The target was the septation regulator SpoVG from Eubacteriales, or possibly one domain of it: MTITDIKIRKLIDEGKVRAVVSVTFDDSLVCHDIRVIAGEQREFIATPSRRTSDGTFIDIVHPINSAFRTFLEESVLKAYHEELDRRSQQQAPGE

The starting binder was a nanobody, numbered here sequentially along its chain: QVQLVESGGGSVQAGGSLRLSCAASGYTYYIFAMGWFRQAPGKEREGVAALDLFQDETYYADSVKGRFTVSLDNAKNTVYLQMNSLKPEDTALYYCAAQDVNLGGGSSGRRIIYWGQGTQVTVSA

Here is the predicted structure of the unmutated complex.
């Protein structure tokens, strides 16, 4: 399974959520609502979830092994930082 | 390793108010949601209120809407439940719960849930 596109749908400047991201796999399947999270020690991703009737949350699209989770996370974080760099180059310092 | 410390329970007459608090400690930077559950004698535990720690969404059981408010003090990693207009049927053991981000789970999509010890709320007529 390969990642064939990553789109930063929204950049968020404040709070724990820093981006909302869509990832396309094998030019065939898109996963929306992957989020970049600013943790206290490192950045990580959160996969899409839904609330169950008992008030808890479950993941609806997620890696099932740590190797793929690491690959997905590193790919998304790389794309996120590239987009931050593009944004800073387009927005000169100042007002 | 996550520890939840609840406080604020007690006895009150119908129409009164109580404020519960739940402080989270330990490896809390992966906790994305916190909430309150309750269990009355002879009944199943039910979700009362929940809050996304990213503040995207809140949830309330129909029986408490308009009377209960969940809130977060992000600086203290503490969630509160403000309970107003209390009724005898609100009498229950109230539990704080927290869920982490699934960082390496299996195929189920289940996130780890941490539970507090519970604090008793008793509402007399």
């Amino acid at each position: 399974m390969t990642i064939t596109d990553i789109k930063i749908r929204k950049l968020i400047d404040e709070g724990k959520v820093r981006a909302v991201v869509s990832v396309t796999f094998d030019d065939s399947l898109v996963c929306h609502d992957i989020r970049v999270i600013a943790g206290e020690q490192r950045e990580f991703i959160a996969t899409p979830s839904r609330r169950t009737s008992d008030g808890t949350f479950i993941d609806i699209v997620h890696p099932i092994n740590s190797a793929f989770r690491t690959f997905l996370e590193e790919s998304v974080l790389k794309a996120y930082h590239e987009e931050l760099d593009r944004r800073s180059q387009q927005q000169a310092p100042g007002e | 390793q996550v520890q939840l410390v609840e406080s604020g329970g007690g006895s009150v007459q119908a129409g009164g108010s109580l404020r519960l608090s739940c402080a989270a400690s330990g490896y809390t930077y992966y906790i994305f949601a916190m909430g309150w559950f309750r269990q009355a004698p002879g009944k199943e535990r039910e979700g009362v209120a929940a809050l996304d720690l990213f503040q995207d969404e809140t949830y309330y059981a129909d029986s408490v809407k308009g009377r209960f408010t969940v809130s977060l003090d992000n600086a203290k990693n503490t969630v509160y439940l403000q309970m107003n207009s209390l009724k005898p049927e609100d009498t229950a053991l109230y539990y704080c719960a927290a869920q982490d981000v699934n960082l390496g789970g299996g195929s189920s999509g289940r996130r780890i849930i941490y539970w507090g010890q519970g604090t008793q709320v008793t509402v007399s007529a």

All structures and all gains or losses in binding described here were predicted by computation, not measured.

The first design made the change Y29R in the binder's CDR1. The starting nanobody, which served as the reference, had no reliable placement on the target, so Y29 had no known partners. Predicted binding was essentially unchanged, and the reference stood. The arginine variant was just as poorly placed, leaving no contacts to interpret.

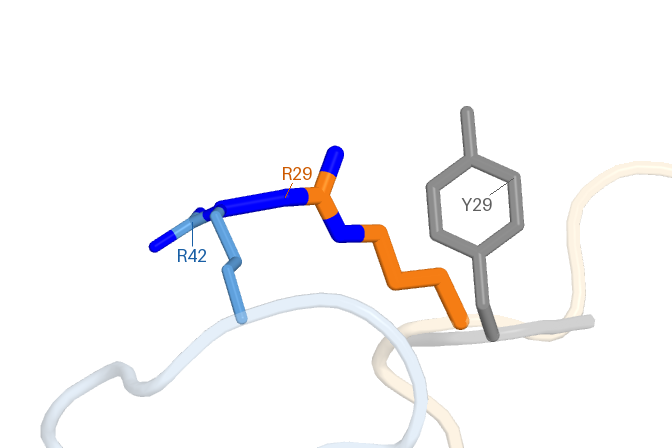
Y29R near target R42, with the old binder laid onto the new pose, the old side chain in gray, the new one in orange and the target in blue. Here and below, any dashes link polar atoms that lie close in one sampled model; some don't hold up in repeat predictions, and the text doesn't count them.

Y59Q + L103D replaced an aromatic residue in CDR2 and an aliphatic one in CDR3, neither with assignable contacts. The result was a predicted loss, and the pair was dropped. The binder's position remained uncertain, so contacts could not explain the outcome.

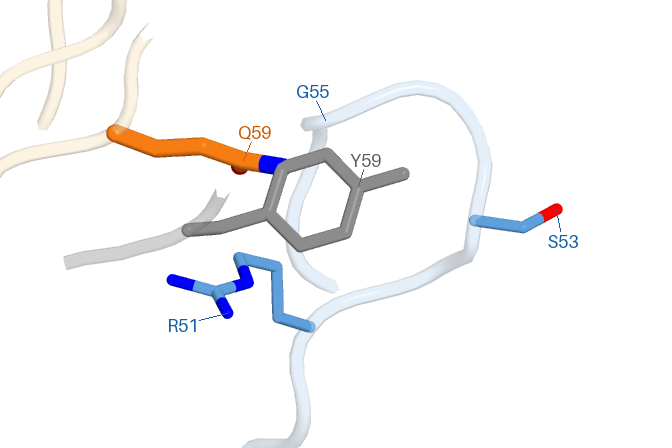
Y59Q with target R51, S53 and G55.

S107G removed a small CDR3 side chain whose partners were likewise unknown. It made no appreciable difference to predicted binding and was not kept. Glycine gives a loop more freedom, but no dependable binding mode emerged.

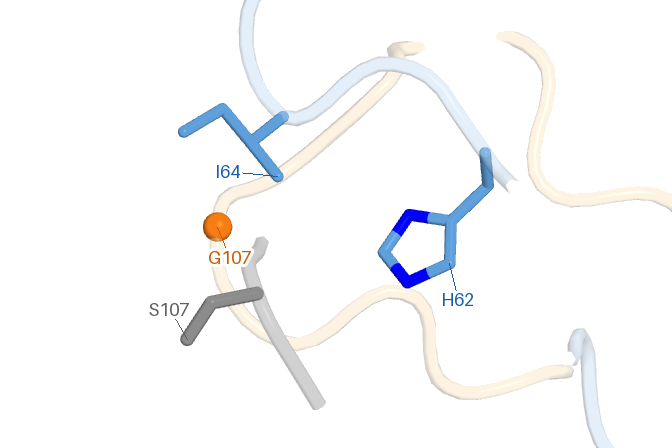
S107G with target H62 and I64.

D52N + G106S neutralized an acid in CDR2 and added a side chain to a glycine-rich stretch of CDR3, still without defined contacts at either site. This design was a better predicted binder and became the reference. The nanobody now had a credible placement, with N52 against target F57 and S106 grazing target H62 and P63. An amide may be easier to bury beside an aromatic ring than a carboxylate, and serine may have restrained the loop, but the two effects could not be separated.

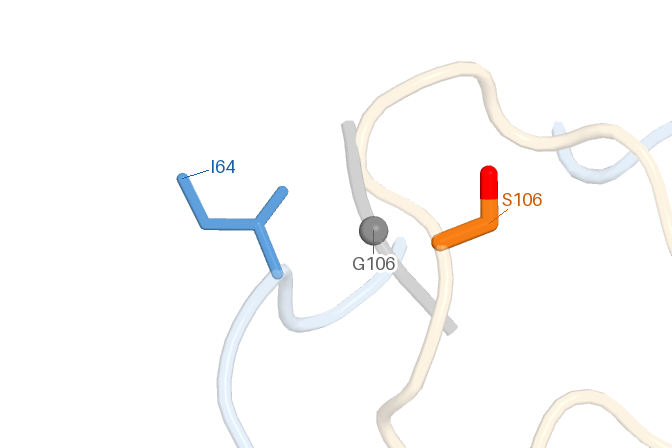
G106S with target I64.

Y59H + R111E altered two contacting residues. In CDR2, Y59 lay against target R51 and G55, while R111 in CDR3 formed a salt bridge with target D59. Predicted binding stayed about level, and the reference was retained. H59 rested on target R51 and F57, whereas E111 made no lasting contact. Elsewhere, binder A50 reached target F57, and binder Q55 lost its hydrogen bond to target D33. Either the new packing offset the losses, or the salt bridge contributed little, as is common for exposed ion pairs.

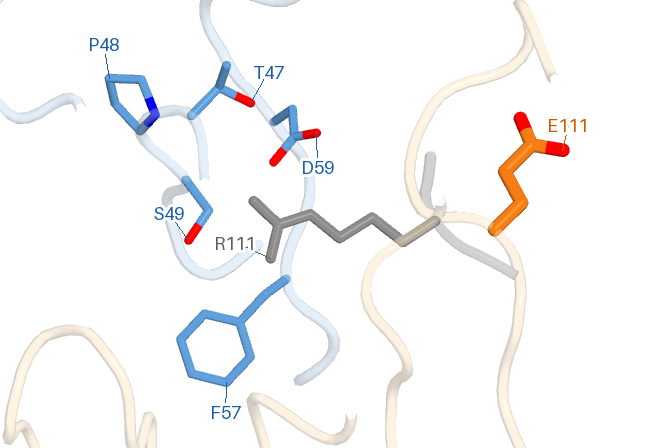
R111E with target S49, F57 and D59 among the surrounding residues.

Y29D revisited CDR1, where the tyrosine now lay against target E40 and hydrogen-bonded to it. The change brought a predicted gain and was carried forward. D29 sat against target G39 and E40 and formed hydrogen bonds to the backbone of E40 and Q41, while binder N102 gained a hydrogen bond to target H62. A short carboxylate is well suited to accepting bonds from a loop's backbone amides, which probably outweighed repulsion from target E40. An acidic neighbor, then, did not rule out an acid.

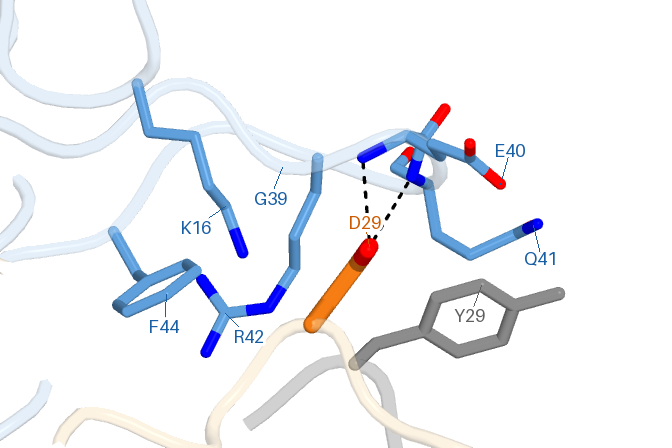
Y29D with the target loop G39 to R42 and nearby K16 and F44.

In L53I + S107P, the CDR2 leucine had no persistent partner, and the CDR3 serine rested on target I64. Predicted binding improved, making this the reference. I53 only brushed target V17, and P107 lightly touched target H62 and I64. Binder A50 gained contact with target F57 and binder Q55 bonded to the backbone of target S49, although binder F37 left target T56 and the bond from binder N102 to target H62 disappeared. With such light direct contacts, the benefit may have come from loop shape, since both isoleucine and proline restrict the backbone.

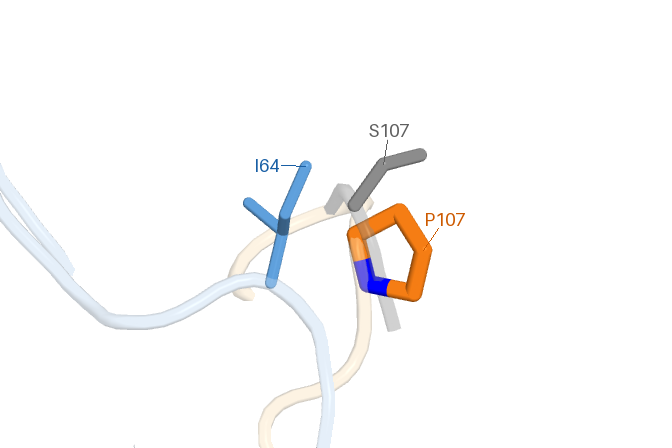
S107P with target I64.

D29L + I53L + F54Y + Q55L changed one CDR1 residue and three in CDR2. D29 held the backbone of target E40 and Q41, I53 skimmed target V17, and Q55 hydrogen-bonded to target S49. F54 nestled among target V17, I37, F44 and A46, with its backbone bonded to target R35. The predicted loss was large, and the design was discarded. The binder no longer had a reliable placement at all. Leucine could not reproduce the side-chain hydrogen bonds at 29 or 55, and tyrosine may have pushed a hydroxyl into a nonpolar patch. No single cause was isolated, though L53 had been compatible with a defined interface earlier.

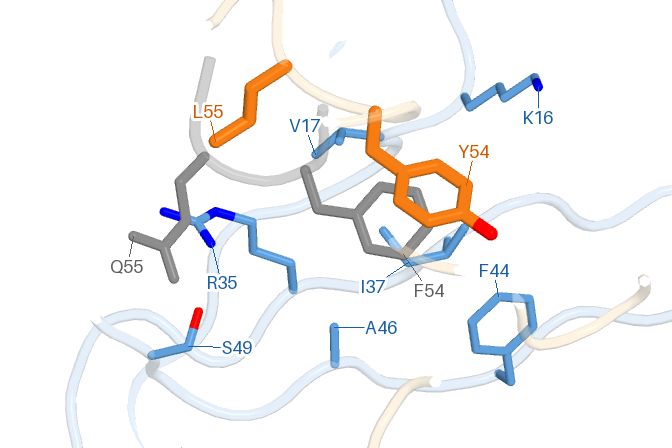
F54Y and Q55L with target V17, R35, I37, F44, A46 and S49 among their neighbors.

G104L enlarged a CDR3 glycine that made only glancing contact with target N65, S66 and R69. The design was neither a better nor a poorer predicted binder, and the reference stood. L104 formed a main-chain hydrogen bond with target S66. That bond did not directly involve the leucine side chain, which seemed to be tolerated without adding much.

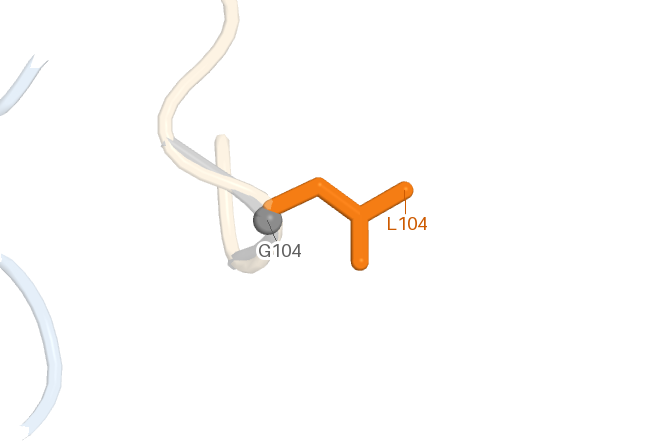
G104L, with no target residue close enough to be drawn.

A50T + Y59F + Q99D + G109A centered on the residues around target F57. In CDR2, A50 touched that ring, and Y59 lay against both it and target R51. In CDR3, Q99 rested on target T56 and F57 and hydrogen-bonded to the F57 backbone, while G109 grazed target I58, D59 and H62. This was a much poorer predicted binder and was set aside. T50 bonded to the backbone of target G55, F59 lay along target R51 and S53 to G55, A109 made a main-chain bond with target D59, and binder F37 regained target T56. However, positions 50 and 59 had left target F57, and D99 scarcely reached it. The new contacts apparently could not compensate for loosening the hold on that ring, though blame could not be assigned to one change.

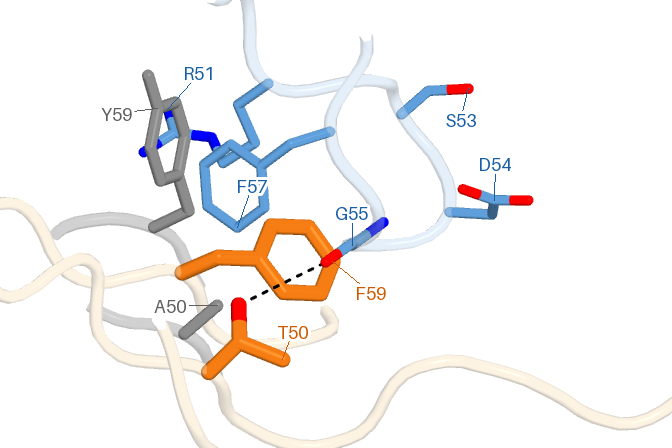
Y59F and A50T with target R51, S53, D54, G55 and F57.

Y30T shortened a CDR1 residue that hydrogen-bonded to target R42 and lay against target F44. A predicted loss followed, so the tyrosine stayed. T30 still touched target F44 but made no bond to R42. Threonine has a hydroxyl too, yet it probably lacked both the reach and the broad aromatic surface of tyrosine.

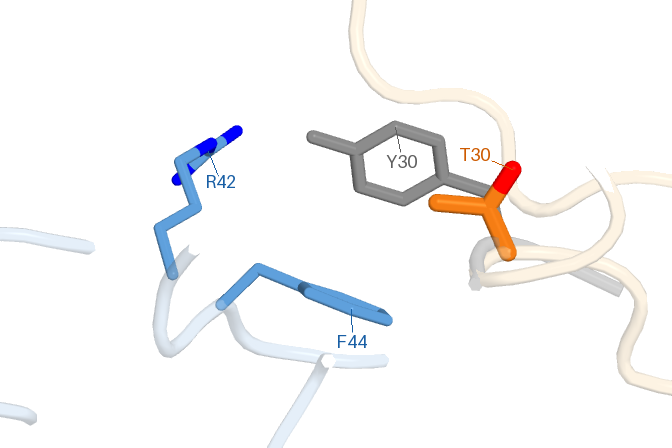
Y30T with target R42 and F44.

Q99K + G105H changed two CDR3 residues. Q99 contacted target T56 and F57, and G105 shared a main-chain hydrogen bond with target N65. Predicted binding fell, and neither change was kept. K99 preserved the bond to the backbone of target F57 but lost the packing, and H105 merely brushed target S66. Binder A50 and Y59 also came away from target F57, while binder E57 moved onto it and formed a salt bridge with target R51. Disturbed packing around the ring and the lost main-chain bond were both plausible causes.

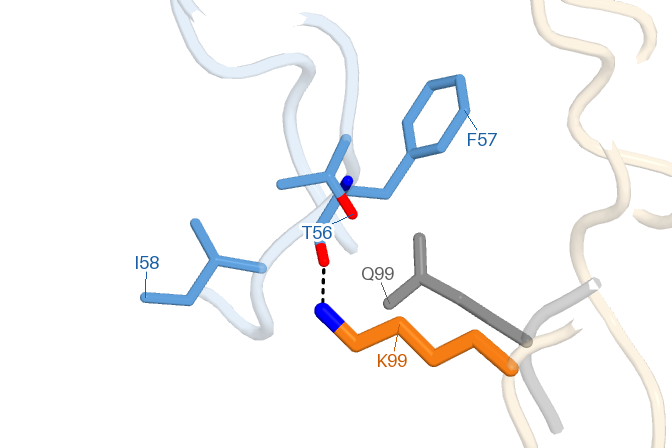
Q99K with target T56, F57 and I58.

F32M + D100L + G104L + R110K combined one CDR1 change with three in CDR3. F32 lay against target F57, G104 skimmed target N65, S66 and R69, and neither D100 nor R110 had a steady partner. Together they gave a predicted gain and formed the new reference. M32 kept the contact with target F57, L104 again bonded to the backbone of target S66, and binder Q55 recovered its bond to target D33. L100 and K110 made no lasting contacts. Because G104L alone had been neutral, the gain presumably required at least one of the other changes, but the contacts did not reveal which.

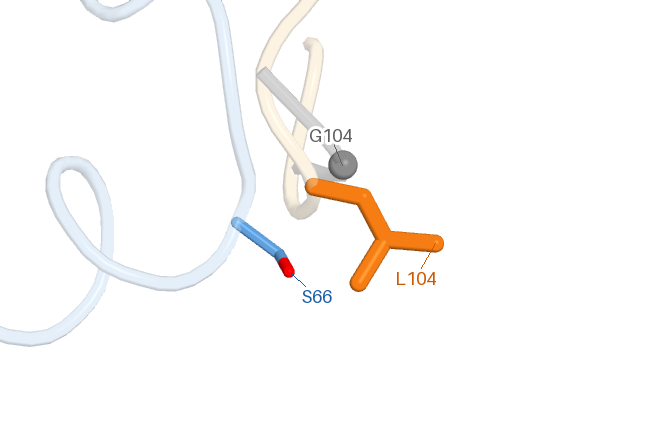
G104L with target S66.

M32S then trimmed the CDR1 methionine that touched target F57. The smaller residue made a better predicted binder and was adopted. S32 had no steady contact with the target, but binder R111 gained a hydrogen bond to target S49. Removing bulk may have let neighboring residues settle more comfortably around target F57. Not every contact with that ring, it seemed, was worth keeping.

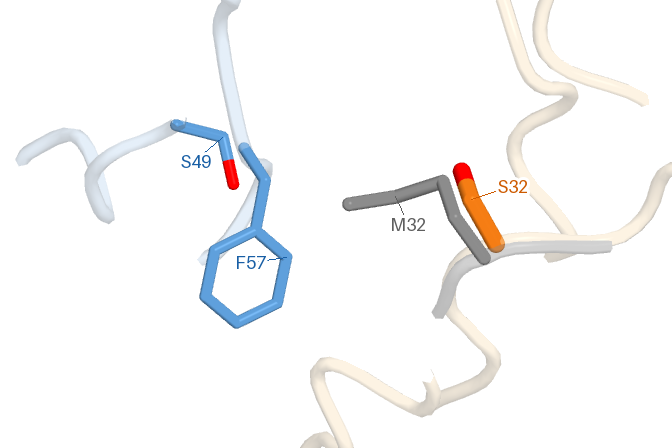
M32S with target S49 and F57.

Y30R + G105R introduced arginine in CDR1, where Y30 rested on target F44, and in CDR3, where G105 lay lightly against target P63 to N65 and R69. The outcome was a large predicted loss, and the reference was unchanged. R30 still touched target F44 but brought its positive charge close to target R42. R105 pressed against target I64 and N65, while the main-chain bonds from binder L104 to target S66 and from binder S106 to target P63 vanished. Binder V101 gained contact with target A46. Charge repulsion and displacement of CDR3 could both have contributed.

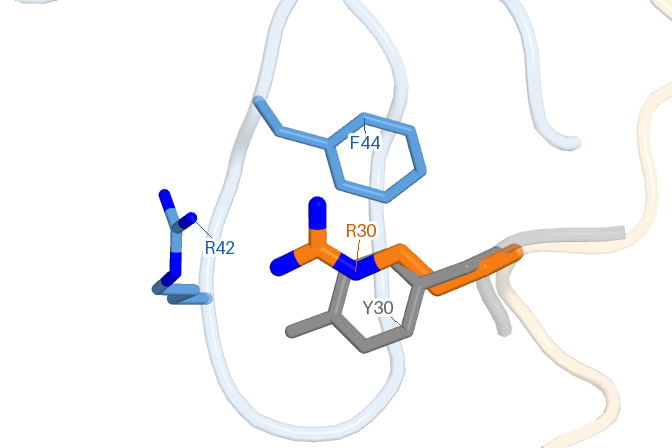
Y30R with target R42 and F44.

T58I altered a CDR2 residue with no persistent target contact. The prediction hardly moved, and threonine was retained. Binder I58 found no partner either, so its extra hydrophobic surface presumably had nothing to act on.

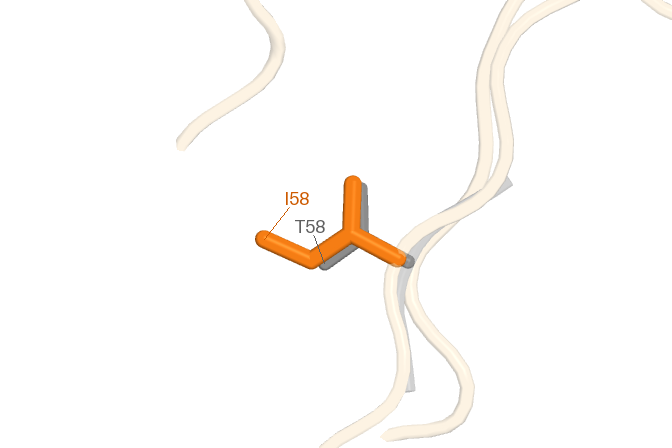
T58I, with no target residue near enough to be shown.

V101D put an acid in place of a CDR3 valine that lay against target F44. It produced a predicted loss and was rejected. D101 formed a salt bridge with target R69 but left F44 and came close to the like charge of target D59. Binder Q55 gained a backbone bond to target R35 and binder R111 touched target F57, yet the backbone bonds from binder N102, L104 and S106 to target R69, S66 and P63, respectively, were lost. The salt bridge apparently came at the expense of both nonpolar packing and the fit of the loop.

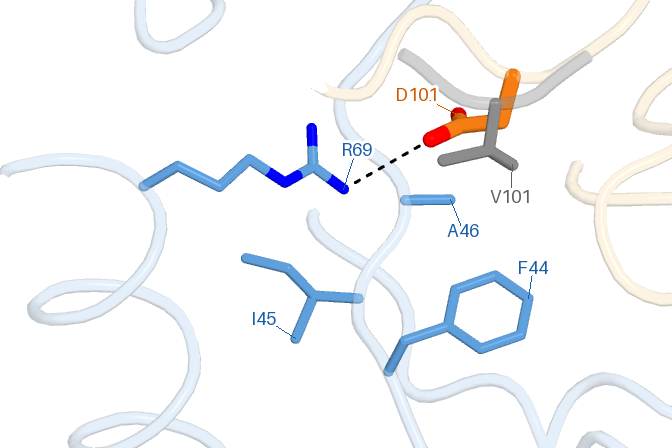
V101D with target F44, I45, A46 and R69.

The best design was therefore the reference established by M32S. It carried Y29D + F32S + D52N + L53I + D100L + G104L + G106S + S107P + R110K and was a far better predicted binder than the start, with a confidently modelled interface.

Its sequence was: QVQLVESGGGSVQAGGSLRLSCAASGYTDYISAMGWFRQAPGKEREGVAALNIFQDETYYADSVKGRFTVSLDNAKNTVYLQMNSLKPEDTALYYCAAQLVNLLGSPSGKRIIYWGQGTQVTVSA

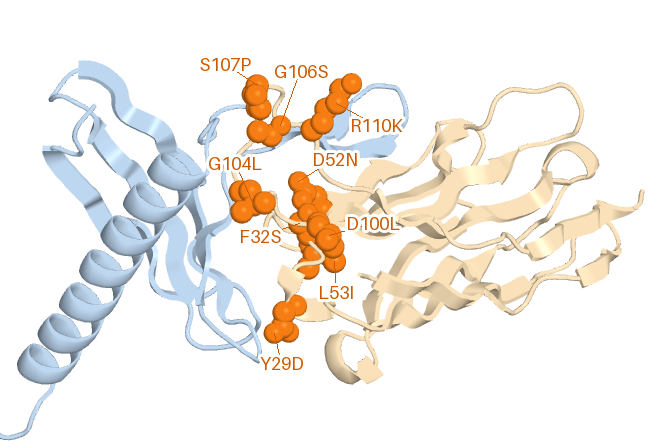
The final complex, with the target in pale blue, the binder in pale orange and the side chains that differ from the start as orange spheres.

Overall, the predictions favored a binder that covered two aromatic sites on SpoVG. Target F57 was enclosed by binder A33, A50, N52 and Q99, a combination of small residues and neutral amides, and serine did better than methionine at nearby binder position 32. Target F44 was met by aromatic or aliphatic groups from binder Y30, F54 and V101, with F54 extending across target V17, I37 and A46. The separate contribution of F54 was never tested.

Around these sites, the predictions favored hydrogen bonds to the target's backbone. Binder position 29 suited a short acid facing target E40 and Q41, while CDR3 used its own main chain along target D59, P63, S66 and R69. Binder Q55 and R111 added polar contacts with target D33 and D59, respectively, although the R111 salt bridge appeared dispensable in an earlier design. The choices to avoid were threonine at binder position 30 and an acid at 101, along with, on the weaker evidence of combined changes, a positive charge beside target R42, charged residues at binder 99, bulky ones at binder 105, and the joint replacement of binder D29, F54 and Q55.